The target is an acyl carrier protein from a Bacteroidales bacterium.

Target sequence: MPLELTSQLMNIDDFITRIEEEFDDLTPGTLKPESIFREVFEWNSINALILIAMVKTEYDVAINAEDIASSKTVADIYRIIEERVS

Starting nanobody, numbered sequentially along its chain: DVQLVESGGGLVQPGGSLRLSCAASGRDFSELDMGWFRQAPGKAREFVVAIDSDGNAHDAVSLEGRFTISRDNAKNTVYLQINSLRPEDTAVYYCASIAPDDDDDDDDGVLKLYWGQGTLVTVSS

All structures and outcomes here are computed predictions, not measurements.

## Mutant 1

Does L111T give this binder better affinity than the starting design has?

Result: Yes, predicted affinity is better. In CDR3, leucine grazes the target's I52, N64 and A65, while the smaller, polar threonine grazes its I63, N64 and A65. Such faint contacts leave the gain unexplained. L111T is carried forward.

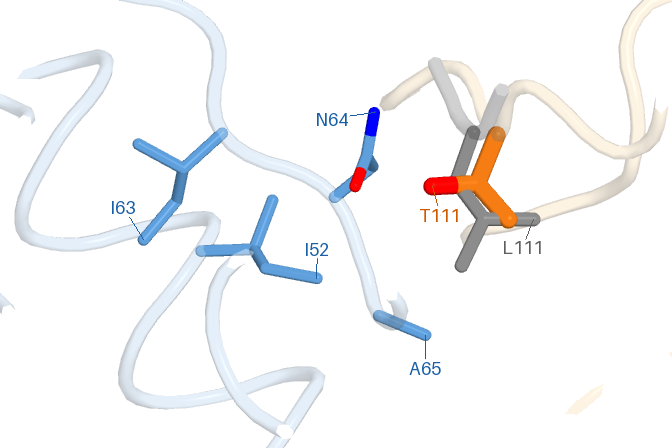
L111T by target I52, I63, N64 and A65, with the old side chain gray, the new orange and target residues blue. Throughout, dashed lines are the polar contacts of just the one model drawn; a bond that most other predictions lack is treated as absent in the text.

## Mutant 2

Does G35F+N56V+A57V sacrifice binding strength?

Result: Yes, predicted strength falls sharply, and the binder cannot be placed reliably. G35 in CDR1 originally skims target L49, and both CDR2 residues skim target I46. A ring replacing glycine may crowd the interface, though any of the edits could be responsible.

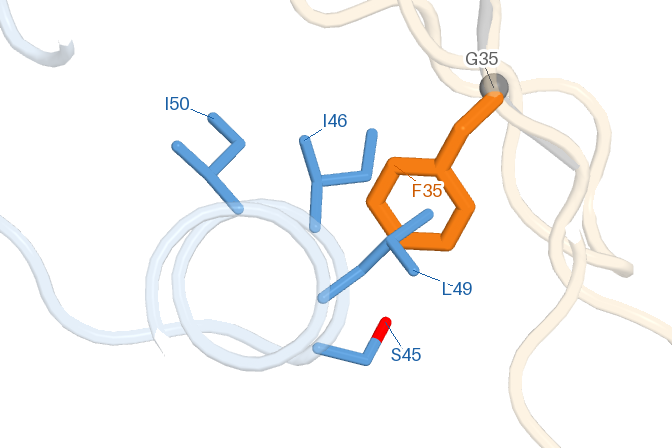
G35F overlaid on the earlier pose, near target I46 and L49.

## Mutant 3

What does D33V+D107N+G109L do to the interaction?

Result: It greatly tightens the modelled interaction, and all three edits stay. In CDR1, D33 hydrogen-bonds to target S45; valine instead nestles against S45, I46 and L49. Binder I98 also reaches target A48. Neither CDR3 position makes lasting contact, so replacing a charge beside hydrophobic helix residues is the likeliest benefit, though it is not tested alone.

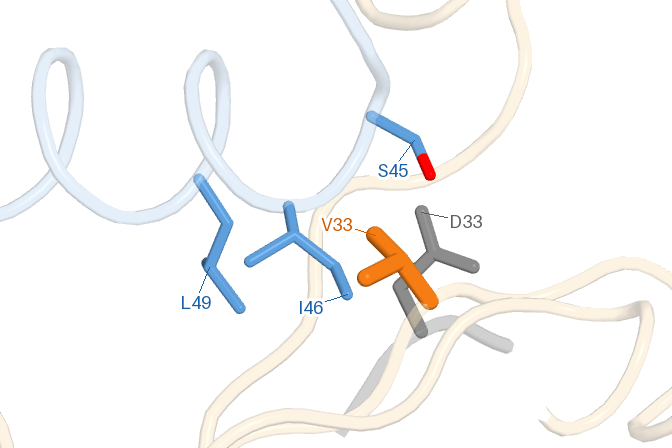
D33V with target S45, I46 and L49.

## Mutant 4

Could A57T+D104H boost binding?

Result: No, predicted binding stays about level, and neither edit is kept. Binder residue 57 only brushes target I46 either way, and residue 104 in CDR3 has no consistent partner.

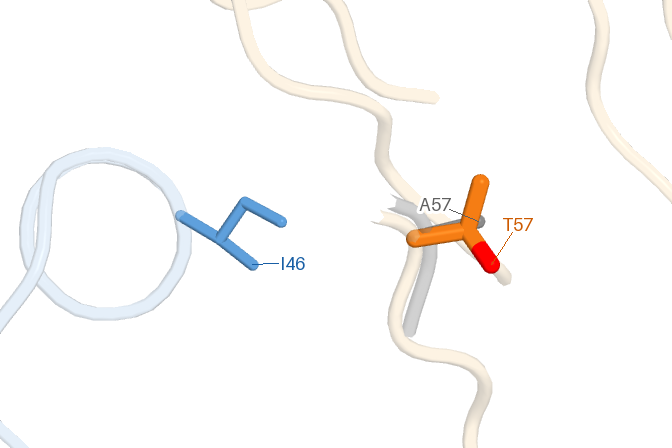
A57T beside target I46.

## Mutant 5

Does A57T+D108P+T111L give better affinity than the best design so far?

Result: No, computed affinity is about equal, and the mutant is set aside. The restored leucine rests on target A65, but binder L113 leaves target I52, perhaps an even trade. Positions 57 and 108 gain no contacts. Threonine's earlier advantage at 111 may depend on context.

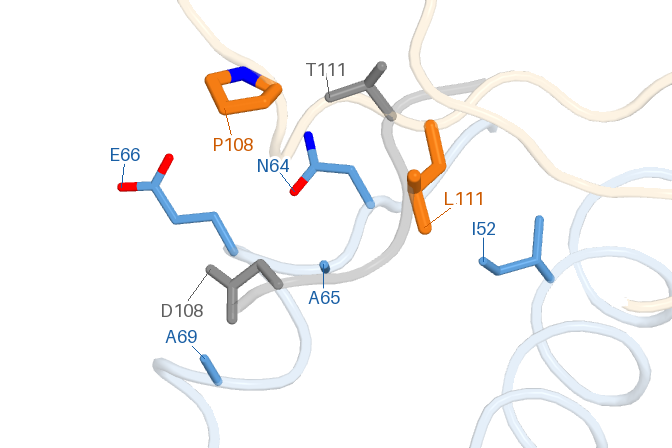
T111L and D108P near target I52, A65 and E66.

## Mutant 6

Does D52E+I98F cost binding strength?

Result: Yes, predicted strength drops steeply. The longer acid in CDR2 still meets target I46. Phenylalanine in CDR3 keeps target L49 and I52 but loses A48, and binder V33 loses its packing. The added bulk may push CDR1 off the helix.

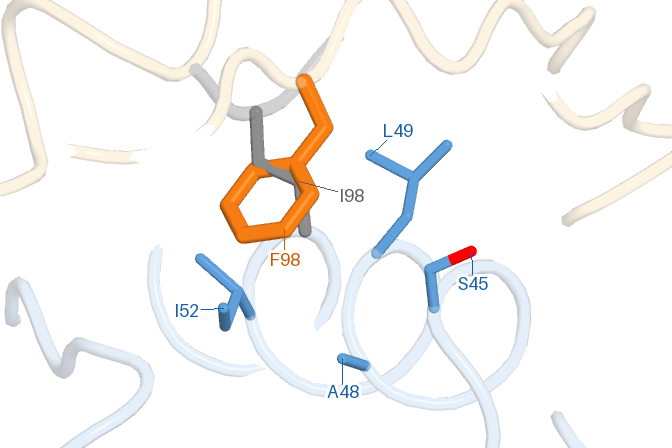
I98F with target A48, L49 and I52.

## Mutant 7

How does A50W affect the interaction?

Result: It severely loosens the predicted interaction, leaving no dependable binding pose. This CDR2 alanine lies directly against target I46, where tryptophan probably cannot fit.

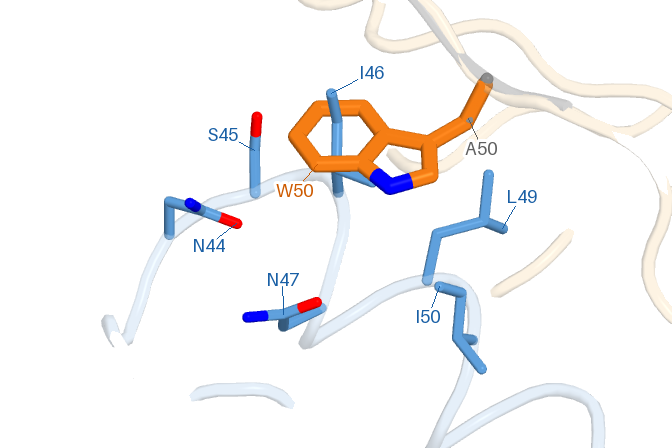
A50W overlaid on the earlier pose, near target I46, L49 and I50.

## Mutant 8

Could M34I+D52W+V110Y strengthen binding?

Result: No, binding is expected to be much weaker. Tryptophan keeps target I46, adds N44 and hydrogen-bonds to S45, while binder positions 34 and 110 remain peripheral. However, binder V33, V61 and I98 lose target L49, D25 and I52, respectively. The new contacts seem to come at the expense of the wider fit.

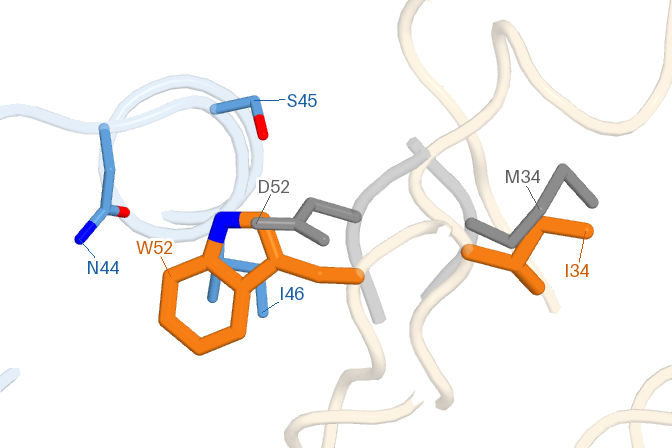
D52W and M34I with target N44, S45 and I46.

## Mutant 9

Does H58K+D108P improve affinity over the best design so far?

Result: Yes, modelled affinity improves, and both edits are carried forward. Histidine in CDR2 leans on target I46. Lysine's long chain covers both I46 and I50, while its charged tip forms a salt bridge with target D25 and a hydrogen bond with N47.

P108 makes no steady contact but may shape CDR3: binder N107 now hydrogen-bonds to target E66, and L109 pairs backbones with target A65. D108P brings no gain in mutant 5, which points toward lysine without proving it.

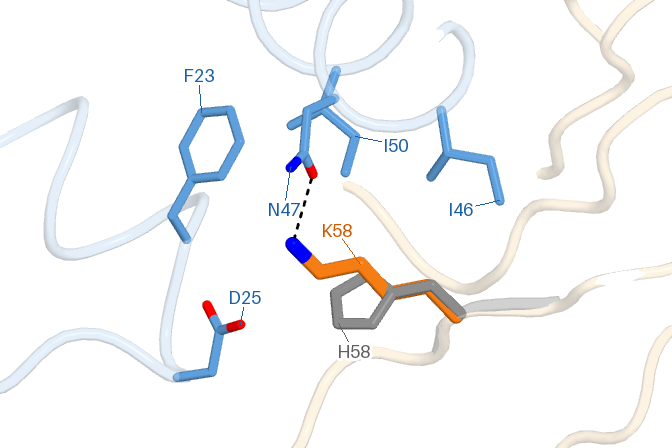
H58K with target D25, I46, N47 and I50.

## Mutant 10

Does I51A+V110Q give up binding strength?

Result: No, predicted strength is preserved, though neither edit is adopted. Binder position 51 stays at the fringe of target I46. Glutamine hydrogen-bonds to target N64 and E66, which valine only skims, but such bonds may merely replace those with water.

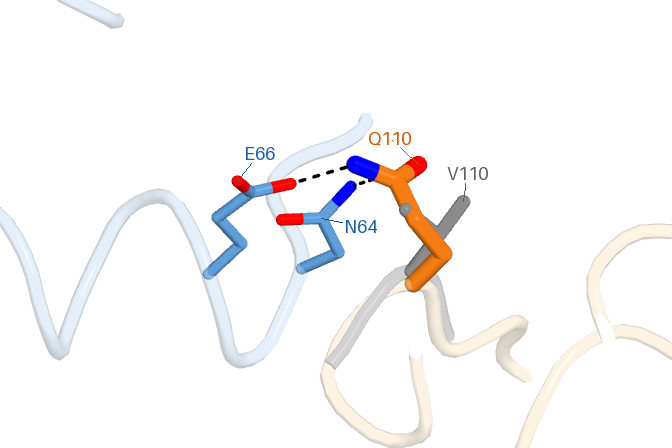
V110Q with target N64 and E66.

## Mutant 11

What does K58N+S97W+V110K do to the interaction?

Result: It loosens the computed interaction considerably. Asparagine retains target I46 but loses D25, N47 and I50, plausibly because it is short and uncharged. Binder W97 only grazes target L49, K110 settles against target E66, and I98 loses target A48.

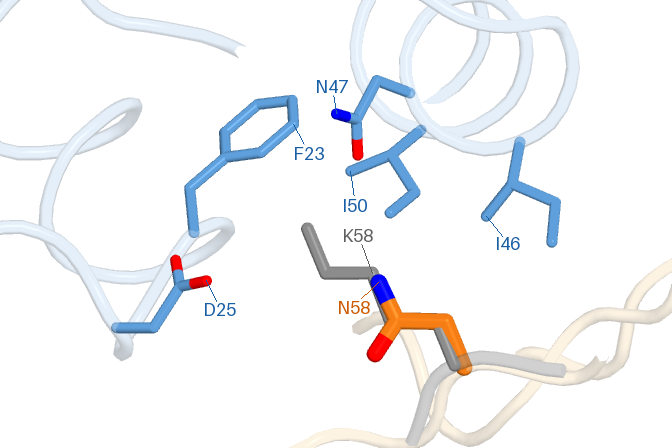
K58N with target D25, I46, N47 and I50.

## Mutant 12

Could V33A+D52Y+N56L boost binding?

Result: No, it likely reduces binding in the model. Alanine keeps target S45 but falls short of I46 and L49, probably leaving a gap. Tyrosine adds contact with S45, and binder L56 remains marginal. CDR3 also loses target A48 and hydrogen bonds to A65 and E66.

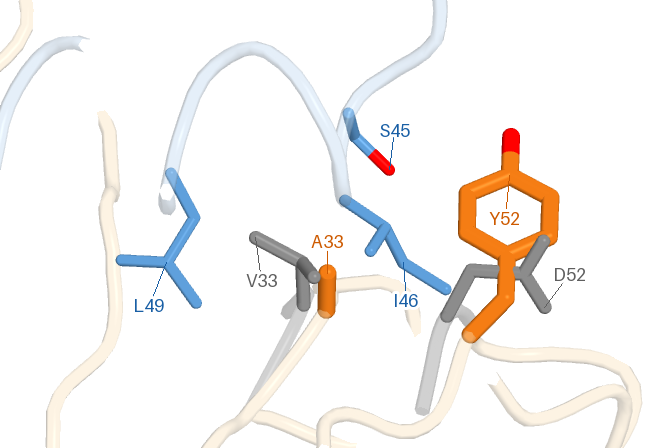
V33A and D52Y with target S45, I46 and L49.

## Mutant 13

Does I98L give better affinity than the best design so far?

Result: No, predicted affinity is about the same, so isoleucine stays. Leucine, similar in size and hydrophobicity, covers the same target A48, L49 and I52. Binder F47 loses its packing against target E22 at no evident cost.

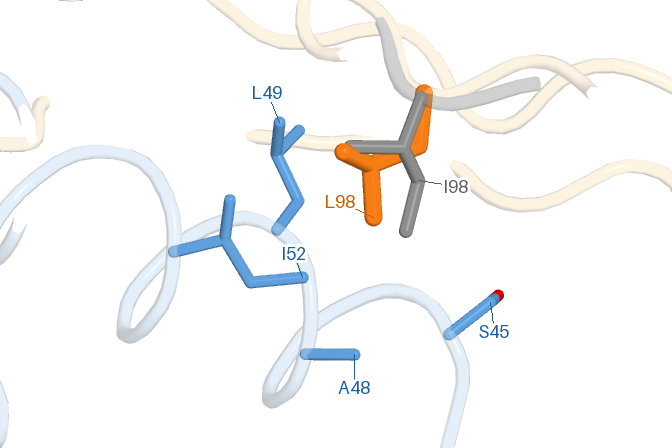
I98L with target A48, L49 and I52.

## Mutant 14

Does S97T+N107R+L109R sacrifice binding strength?

Result: No, modelled strength holds, but the edits are not retained. The arginines give up CDR3's bonds to target A65 and E66 and form no salt bridges. Binder T111 takes over contact with both, which may compensate. Binder residue 97 still skims target L49, and W115 leaves target T57.

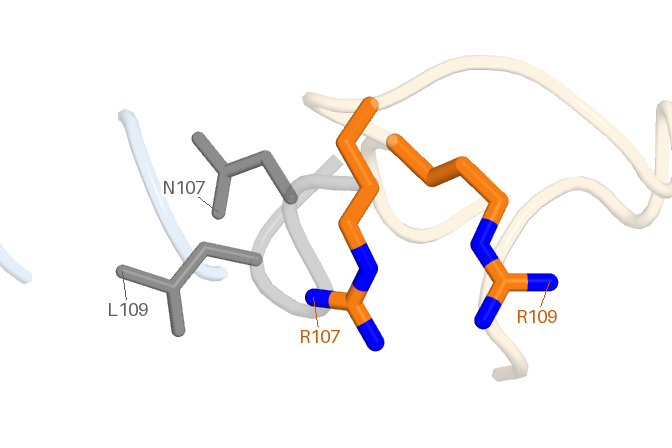
L109R and N107R, with the old binder overlaid on the new pose and no target residue near enough to draw.

## Mutant 15

How does L113R affect the interaction?

Result: It loosens the predicted interaction. This CDR3 leucine lies across target I52, A53 and K56. Arginine loses A53 and brings a positive charge close to K56, so repulsion and poorer packing probably both contribute. Binder W115 also slips off target T57.

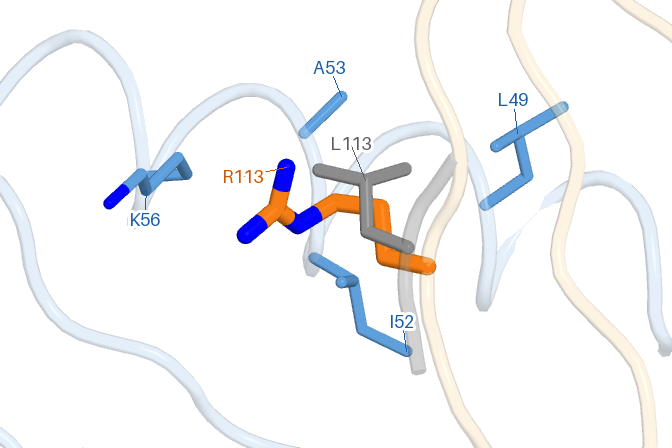
L113R with target I52, A53 and K56.

## Mutant 16

Could G35S+N56R+I98M enhance binding?

Result: No, predicted binding declines. Serine now presses on target L49, and arginine forms a salt bridge with target E42, but methionine loses target I52. Binder L113 trades target K56 for L49, while framework R45 and W115 leave target T57. The losses along the helix apparently outweigh the gains.

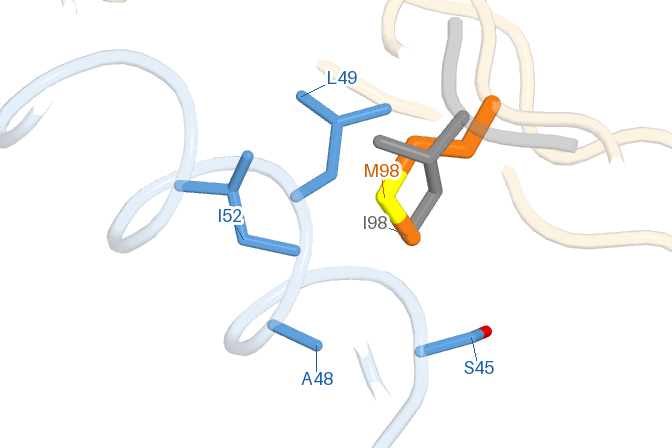
I98M with target A48, L49 and I52.

## Mutant 17

Does K58L+S97R+L109R give better affinity than the best design so far?

Result: No, computed affinity is far poorer, with no trustworthy pose. Leucine cannot reproduce lysine's bonds to target D25 and N47, and binder R97 puts a charge near hydrophobic target L49. L109R is tolerated in mutant 14, so the other two edits are likelier causes.

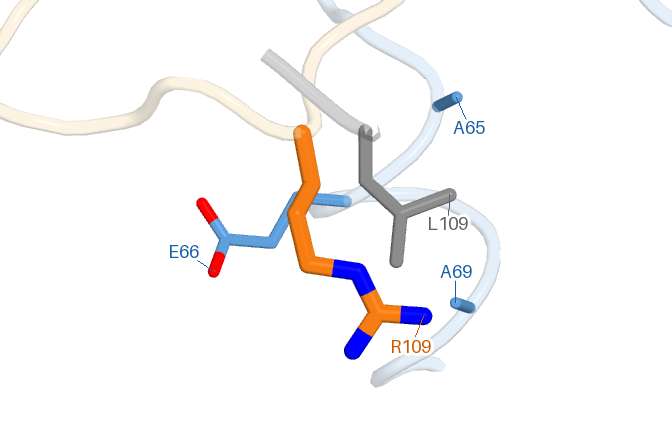
L109R overlaid on the earlier pose, near target A65, E66 and A69.

## Mutant 18

Does I51P+I98M+L113I cost binding strength?

Result: Yes, predicted strength falls heavily, and the binder's placement becomes uncertain. Proline may distort the start of CDR2, near target I46, while the other edits reshape two side chains that grip target I52. Their effects cannot be separated.

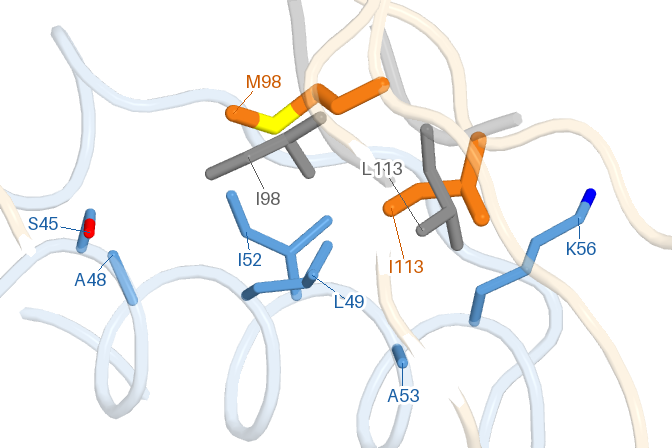
I98M and L113I with target L49, I52, A53 and K56.

## Mutant 19

What does V33L+K58A do to the interaction?

Result: It greatly loosens the modelled interaction. Leucine keeps valine's partners, target S45, I46 and L49, whereas alanine keeps only I46 and loses target D25, N47 and I50. Binder F47, V61 and I98 also shed contacts. Losing lysine is the likelier cause, though leucine's extra bulk could contribute.

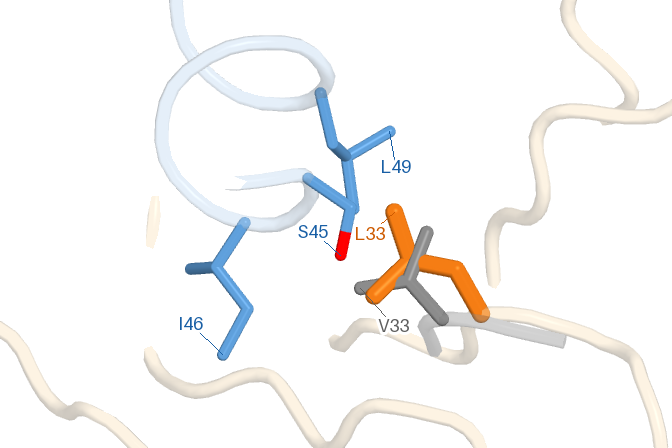
V33L with target S45, I46 and L49.

## What this target wants

The best design overall is mutant 9, carrying D33V+H58K+D107N+D108P+G109L+L111T, and it is predicted to bind far better than the start.

Final sequence: DVQLVESGGGLVQPGGSLRLSCAASGRDFSELVMGWFRQAPGKAREFVVAIDSDGNAKDAVSLEGRFTISRDNAKNTVYLQINSLRPEDTAVYYCASIAPDDDDDDNPLVTKLYWGQGTLVTVSS

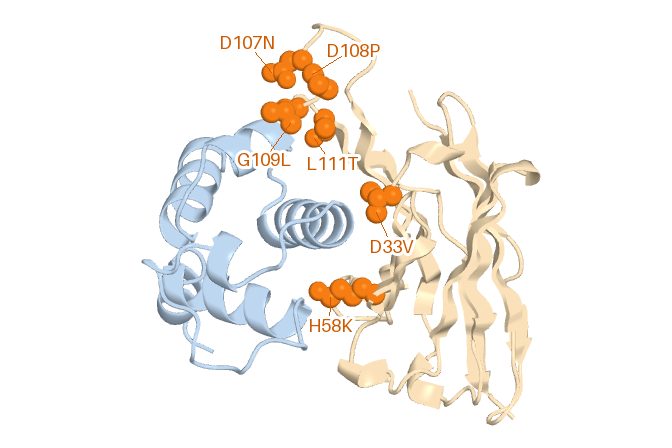
The final complex, with the target pale blue, the binder pale orange and side chains changed from the start as orange spheres.

The predictions favor snug hydrophobic cover of the target's helical face from I46 to T57. On the binder, that means valine at 33, small alanine at 50, isoleucine or leucine at 98 and leucine at 113, supported by framework F37, F47 and W115.

They also favor polar partners at the edges. Binder K58 combines reach with a charge that complements target D25, and every mutant replacing that lysine fares far worse, although each has other edits. Binder V61 and S62 hydrogen-bond to target D24. CDR3's contacts with target A65 and E66 appear more adaptable.

The models argue against tryptophan at binder position 50 and arginine at 113, near target K56. Less certainly, they discourage large side chains at binder positions 35, 52, 97 and 98, and added peripheral contacts that come at the cost of packing on the central helix.